# Reading a Helical Binder Against a NUDIX Domain, One Mutation at a Time

The target is a NUDIX domain-containing protein from Actinomycetota, possibly one domain of a longer chain. The binder is a 69-residue minibinder.

Target sequence: MREWVVGGAVIEGPGGVLLVRNRRRDGSHDWSPPGGVIDAGESVIEGLTREVNEETGLVVERWSEVVYEISAVAPDMGWKLRVEARIAMDWSGDLSIDDPDGIVDHAEWVHPDSCATHLAGGARWVVEPVTEWLAERWSGSRQFSYRVDGVYGSELTVVRE

Starting binder sequence: MKFLKINFEELSKEELEELAKILRRRFYYDHFVGGNEGGDDDDDDEEYEKEAYEIMKLFFSLLDFKESQ

## The site

Every structure here, and every verdict on binding, is computed rather than measured; whether any of these designs binds in reality is unknown.

The binder lays two helices, joined by a loop, across the target. In the starting model, F27, F32, F59, F60 and L63 of the binder cover a greasy patch built around the target's W4, W79 and L81. Beside it lies a charged region. There the binder's R24 pairs with the target's D39, its R25 with the target's E55, D99 and D101, and its D30 and E51 with the target's R25. The connecting loop runs near the target's V158, and helix 2 also meets a target loop containing Y152.

Each round tries one or more mutations on the working design, the best version so far. A mutation is kept only if the predicted binding improves.

## Where the loop meets helix 2

Round 1 tests D44P, at the end of the connecting loop. With D44P, the binder likely ranks below the working design, so the mutation is dropped. D44 only grazes the target's D26, and P44 has no steady contact at all. The larger change is elsewhere: the binder shifts, and its R24 loses both V37 and the salt bridge to D39 on the target. Proline is rigid, so it may disturb the backbone here, though the contacts cannot prove it.

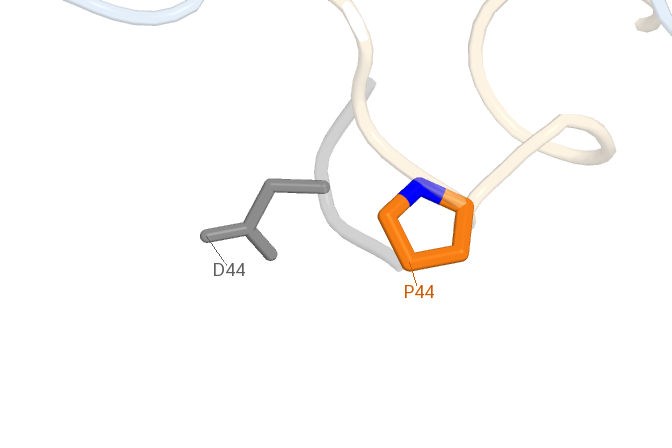
D44P, with the old side chain in gray and the new one in orange; the target would be blue, but none of its residues is close enough to be drawn. These views use one predicted model apiece and draw its polar contacts as dashes; the text counts only contacts that most of the models share.

Round 2 tests Y48A, on helix 2. With Y48A in place, the binder is predicted to underperform the working design by a wide margin, and Y48 stays. The tyrosine packs on the target's R24; alanine reaches nothing steadily. The binder's R24 also loses its salt bridge to D39, and Y28 loses G35 and G36. In this version of the binder, alanine is probably too small to replace the lost packing.

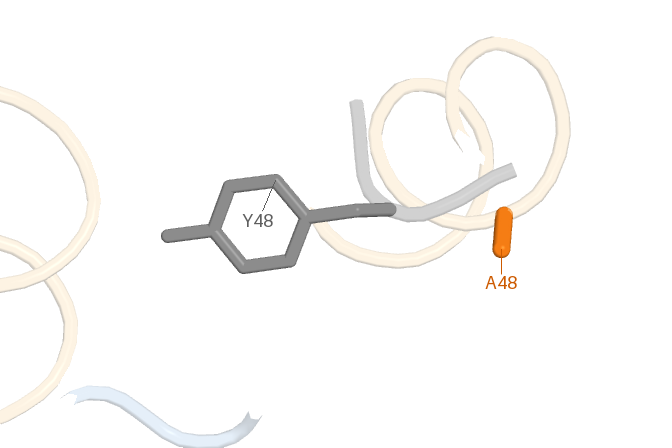
Y48A on helix 2, with no target residue close enough to be drawn.

## Helix 1 and the connecting loop

Round 3 combines Y29H on helix 1 with G35L and G39V in the loop. Against the target, the triple mutant is predicted to perform better than the working design, and all three mutations are carried forward. Y29 packs on the target's N22, I103 and V104 and hydrogen-bonds to E55. H29 keeps N22 and I103, adds a hydrogen bond to N22, and gives up E55. G35 hardly meets the target, whereas L35 packs on W125, a sensible place for a greasy side chain. V39 has no steady contact. The three arrive together, so none can claim the gain alone.

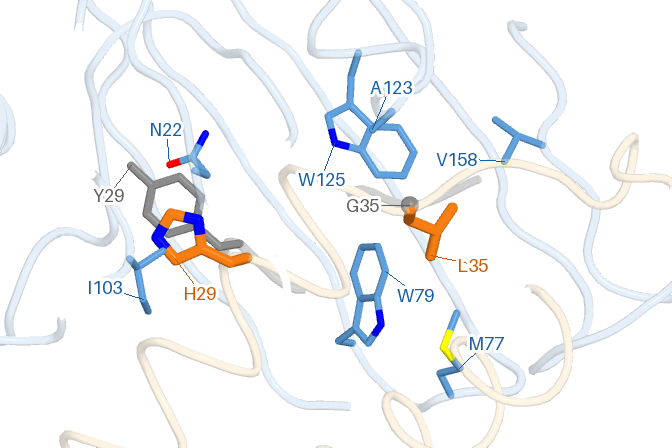
Y29H and G35L, drawn with the target's N22, M77, W79, I103, A123, W125 and V158.

Round 4 tests R24F, on helix 1. R24F may render the binder much less potent at binding the target than the working design, by prediction, and R24 is kept. The arginine packs on the target's V37 and pairs with D39. With phenylalanine the model no longer places the binder reliably, so its new contacts cannot be read. A likely factor is charge: phenylalanine has none to offer D39.

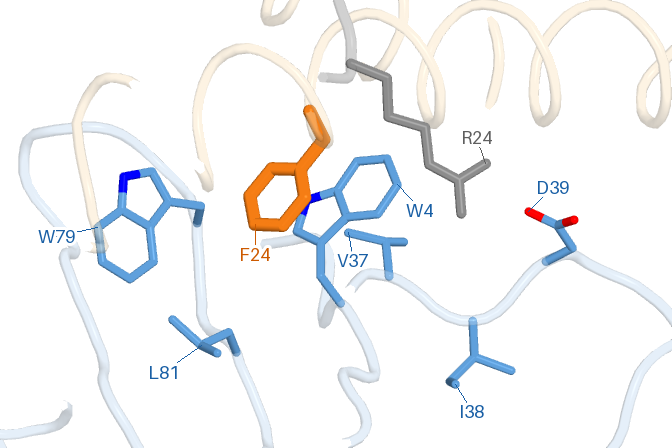
R24F, drawn with the target's W4, V37, I38, D39, W79 and L81.

Round 5 combines D30Q and H31F on helix 1 with G38Y in the loop. With these three, the binder likely ranks alongside the working design, which is left unchanged. D30 gives up its salt bridge with the target's R25, and Q30 packs on Y152 instead. H31 packs on W79; F31 reaches W4, M77, W79 and Y152. Y38 only brushes E155. The binder also shifts, and its R25 loses D101. The added aromatic packing may offset the lost charge pairing, but the mutations were not separated.

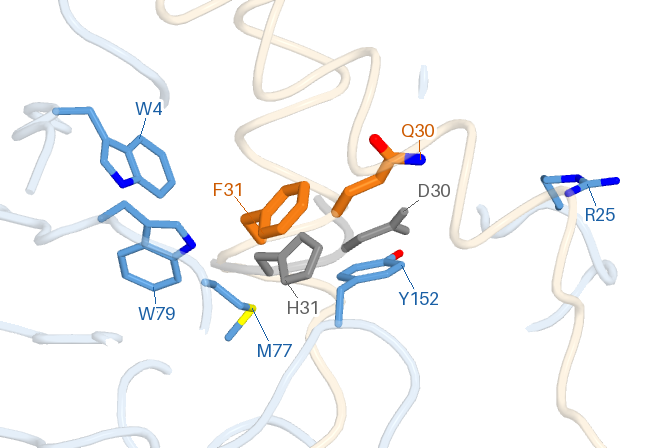
H31F and D30Q, drawn with the target's W4, R25, M77, W79 and Y152.

## Facing the Y152 loop, and both ends of the connecting loop

Round 6 tests E46Y, near the start of helix 2. With E46Y in place, the binder is predicted to outperform the working design, and Y46 is carried forward. E46 packs on the target's G153; Y46 covers both G153 and Y152. There is a cost, since the neighboring E49 loses its packing on Y152 and its hydrogen bond to the backbone of G153. Even so, an uncharged aromatic ring probably suits a neighbor like Y152 better than a carboxylate does. This mutation came alone, so the predicted gain belongs to it.

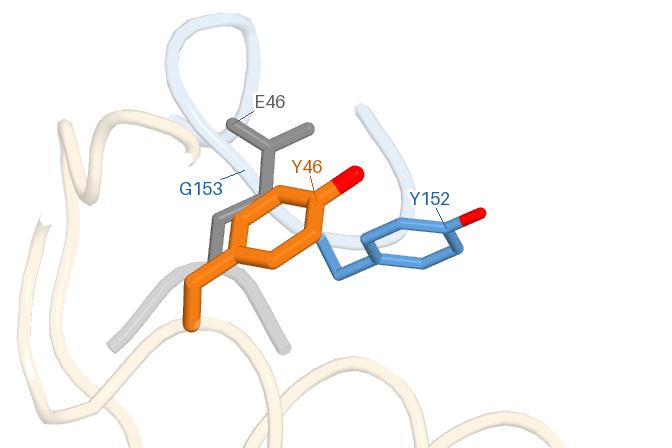
E46Y, drawn with the target's Y152 and G153.

Round 7 combines R26E on helix 1, E37Y in the loop and F59M on helix 2. Against the target, this form is predicted to perform far worse than the working design, and none of the three is kept. R26 sits near the target's R25, a like charge, and packs on I103. E37 packs on T157 and V158 and hydrogen-bonds to the backbone of V158. F59 packs on W4. The variant has no trustworthy placement, so the contacts cannot say which change does the harm.

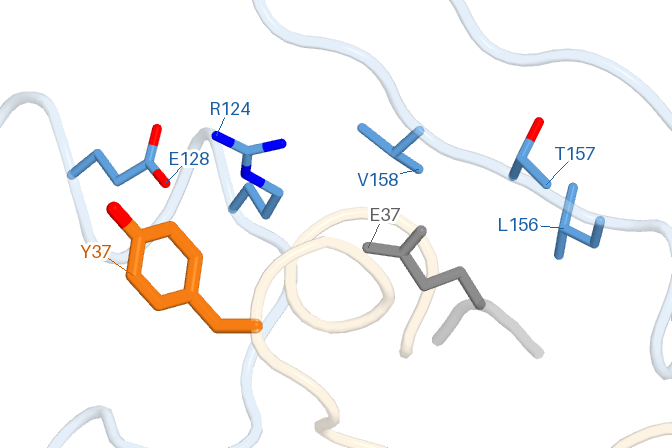
E37Y, drawn with the target's R124, E128, L156, T157 and V158.

Round 8 combines N36K in the loop with Y48A and L58T on helix 2. Together they may render the binder much less potent at binding the target than the working design, again by prediction, and they are dropped. Locally, K36 looks attractive: it forms a salt bridge with the target's D30 and a hydrogen bond to the backbone of G121, where N36 made only glancing contacts. But A48 loses the packing on the target's R24 and R25, and the binder's H31 loses W79. L58 has no steady contact before or after. A new salt bridge evidently does not guarantee a better prediction.

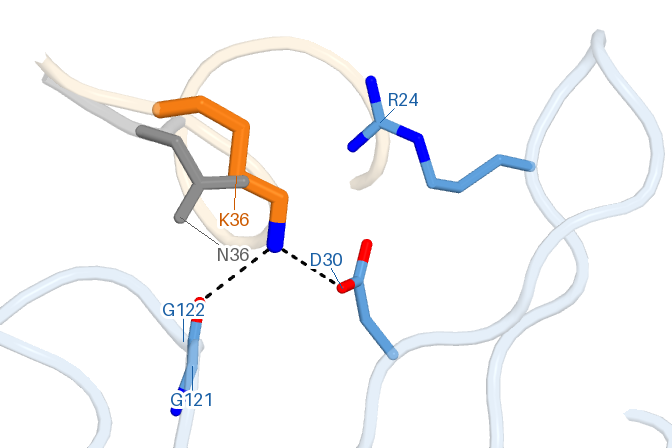
N36K, drawn with the target's R24, D30, G121 and G122.

## The greasy patch and its charged edge

Round 9 combines V33K on helix 1 with Y48V and F60L on helix 2. With these three, the binder likely ranks below the working design, so they are not kept. K33 gains hydrogen bonds to the target's N22 and S32 and packs on V126, while V33 had packed on S32. V48 loses Y48's hold on the target's R24 and R25. F60 packs on R2 and W79, but L60 makes only slight contact with R2, W4 and M77. Losing an aromatic ring there may contribute, though the trio hides each share.

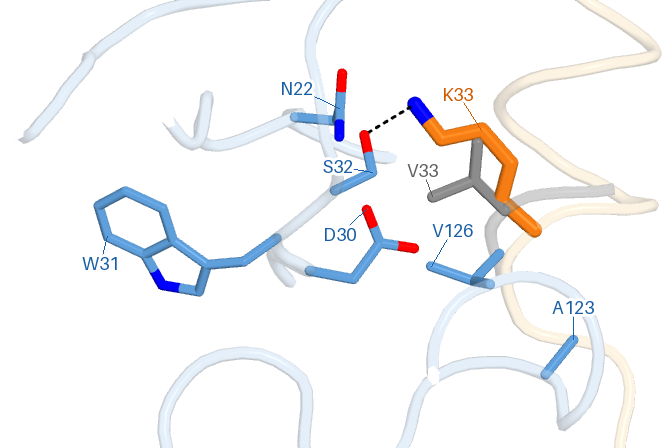
V33K, drawn with the target's N22, D30, W31, S32, A123 and V126.

Round 10 combines F27G on helix 1, V39L in the loop and L63A on helix 2. With them in place, the binder is predicted to underperform the working design badly, and all three are rejected. F27 packs on the target's W4 and W79, and L63 on R2 and W4. V39 pairs backbone to backbone with G153 and S154. No reliable placement emerges for the variant. Two of the changes strip bulk from the greasy patch, a plausible but unisolated cause.

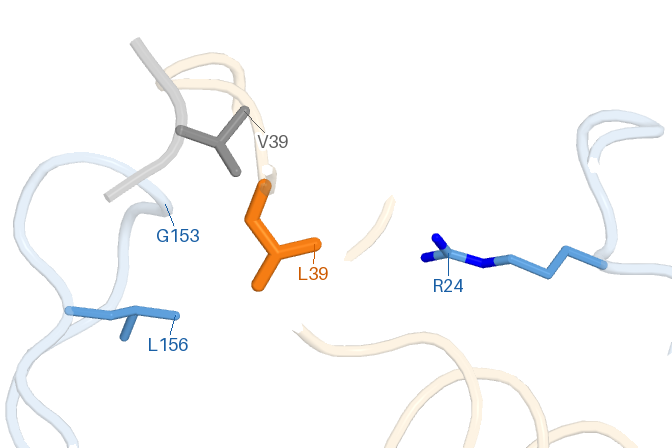
V39L, drawn with the target's R24, G153 and L156.

Round 11 returns to Y48A, now alone on the current working design. Against the target, the Y48A form is predicted to perform on a par with the working design, which stays as it is. Y48 packs on the target's R24 and R25, and its backbone hydrogen-bonds to R25; A48 merely grazes D26. Losing that packing mattered far more in round 2, so its importance depends on the rest of the binder. Here E49 gains a salt bridge with the target's R24, perhaps a partial compensation, while D30 and D45 lose theirs with R25 and R24.

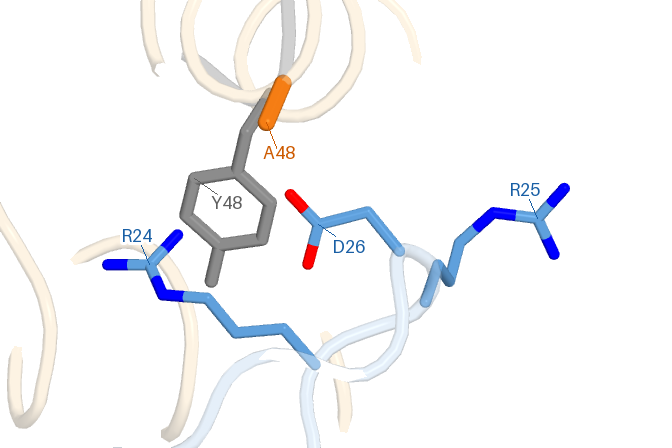
Y48A, drawn with the target's R24, R25 and D26.

Round 12 combines R26D on helix 1 with Y48K and D64E on helix 2. The trio may render the binder more potent at binding the target than the working design, by prediction, and all three are carried forward. R26 had faced the target's R25 with the same charge; D26 packs on that arginine with the opposite one. K48 forms a salt bridge with the target's D26. In exchange, D64's salt bridge with R2 fades to a light touch by E64, and the binder's R25 loses E55 and D99. Better-matched charges are a reasonable explanation, but the mutations are not separated.

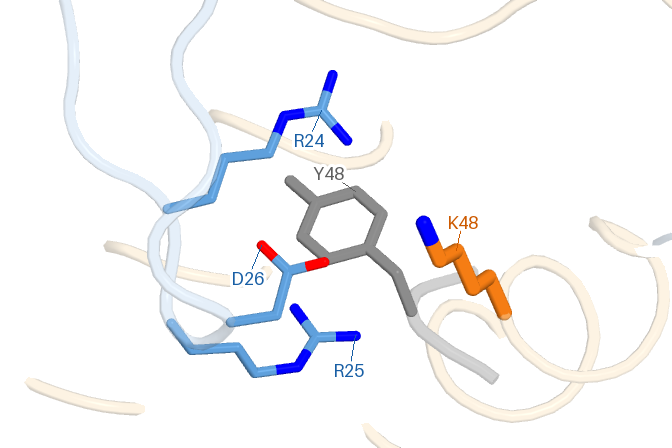
Y48K, drawn with the target's R24, R25 and D26.

Round 13 repeats D44P on this newer background. With D44P, the binder likely ranks far below the working design, and D44 stays. D44 has no steady contact with the target, so lost contacts cannot explain the result, and the variant has no dependable placement. As in round 1, proline's rigidity in the backbone is the likelier suspect.

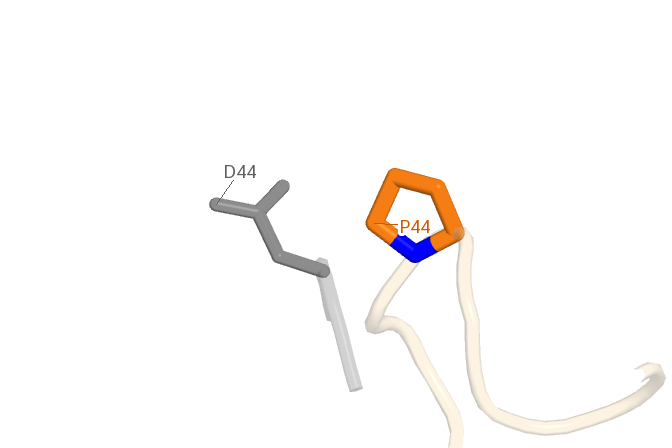
D44P on the newer background, with no target residue close enough to be drawn.

## Helix 1 against the target

Round 14 combines F32L on helix 1, N36P in the loop and E49A on helix 2. With them in place, the binder is predicted to underperform the working design by a large margin, and they are dropped. F32 packs on the target's W4, W79 and L81. N36 hydrogen-bonds to the backbone of G121, and E49 to that of G153. Neither proline nor alanine has a polar side chain to replace those bonds. The variant is not placed reliably, so the damage cannot be apportioned.

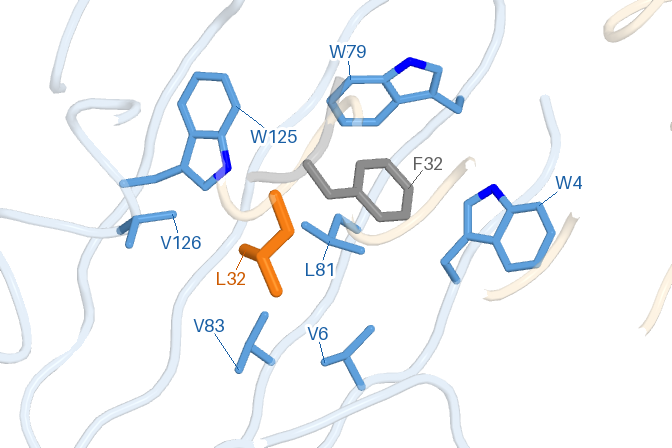
F32L, drawn with the target's W4, V6, W79, L81, V83, W125 and V126.

Round 15 combines R25Y and Y28V on helix 1 with D40N in the loop. Against the target, this form is predicted to perform far worse than the working design, which is retained. The binder's R25 packs on I103, Y28 packs on G36 and V37, and D40 only skims S154. Valine is smaller than tyrosine and may leave G36 and V37 less covered, but without a credible placement this remains a guess.

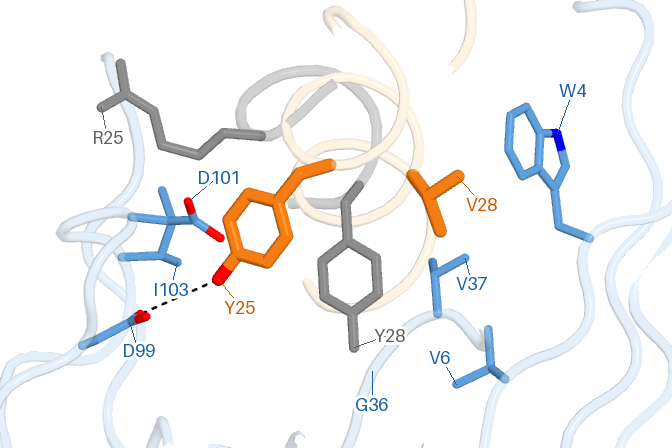
Y28V and R25Y, drawn with the target's W4, V6, G36, V37, D99, D101 and I103.

Round 16 combines D26R and H29Y, which restore the starting residues, with V39D in the loop. They may render the binder far less potent at binding the target than the working design, by prediction, and are not kept. Some contacts improve: Y29 regains V104 and E55, and the binder's R25 pairs again with E55, D99 and D101. Yet D30 loses its salt bridge with the target's R25, Y46 loses Y152, and position 39 loses its backbone pairing with S154. Returning a positive charge beside the target's R25 may hurt, but the trio leaves this open.

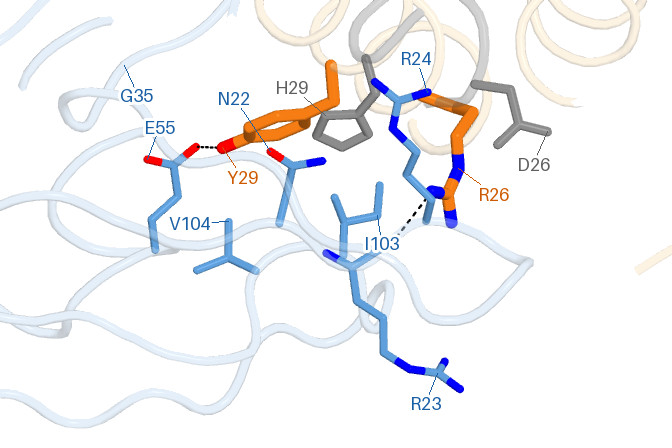
H29Y and D26R, drawn with the target's N22, R23, R24, G35, E55, I103 and V104.

Round 17 tests H31T, alone on helix 1. With H31T, the binder likely ranks far below the working design, and H31 remains. H31 packs on the target's M77 and W79. T31 keeps W79 and gains hydrogen bonds to Y152, but Y46 and K50 lose their packing on that same tyrosine. Threonine is smaller and not aromatic, so it probably fills this spot less well.

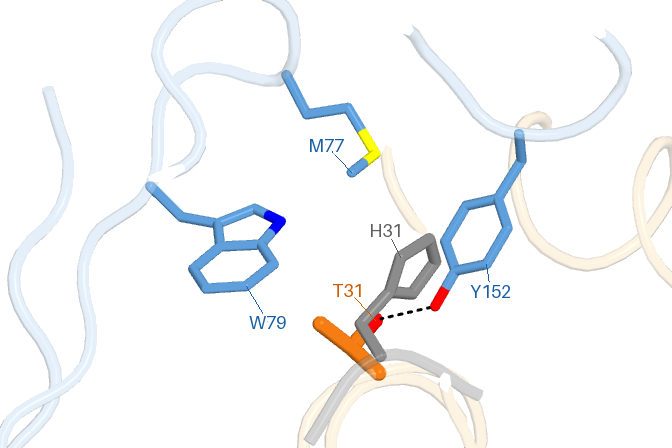
H31T, drawn with the target's M77, W79 and Y152.

## The final interface

The best design overall is the one from round 12. It carries R26D, Y29H, G35L, G39V, E46Y, Y48K and D64E, and is predicted to bind far better than the starting binder.

Final binder sequence: MKFLKINFEELSKEELEELAKILRRDFYHDHFVGLNEGVDDDDDDYEKEKEAYEIMKLFFSLLEFKESQ

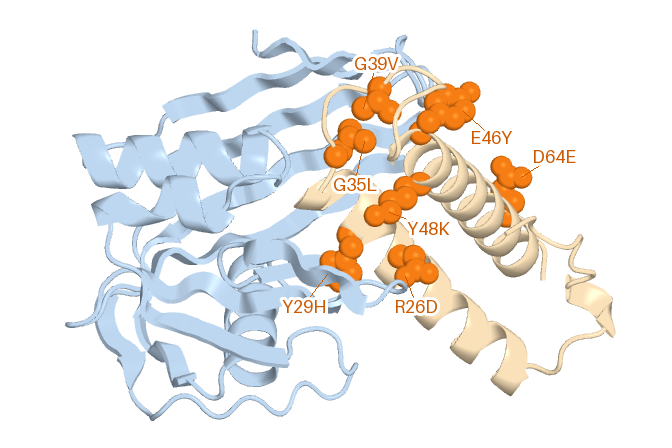
The whole final complex, with the target in pale blue, the binder in pale orange, and the side chains that differ from the start as orange spheres.

## What this target wants from a binder

The predictions favor a broad greasy face against the target's W4, W79 and L81, supplied by F27, F32, F59, F60 and L63. Shrinking these residues appears only in losing combinations, so the advice is sound but not proven position by position. H31 belongs to the same face: threonine alone is strongly disfavored, while phenylalanine is tolerated in a mixed set.

Around that face, charge should match. Position 24 favors arginine, near D39, over phenylalanine. Next to the target's R25 and D26, an acid at 26 and a lysine at 48 feature in a winning set, though glutamate at 26 also appears in a losing one. Alanine at 48 ranges from harmful to neutral depending on the background.

Against Y152 and G153, tyrosine at 46 is the clearest single gain. In the loop, leucine at 35 and valine at 39 come with a winning set, whereas leucine or aspartate at 39 appears only in losing ones. N36 is best left alone for now, since both replacements sit in losing sets. Proline at 44 is the clearest thing to avoid, disfavored by itself on two backgrounds. Finally, a new hydrogen bond or salt bridge is not enough if it costs the packing around it.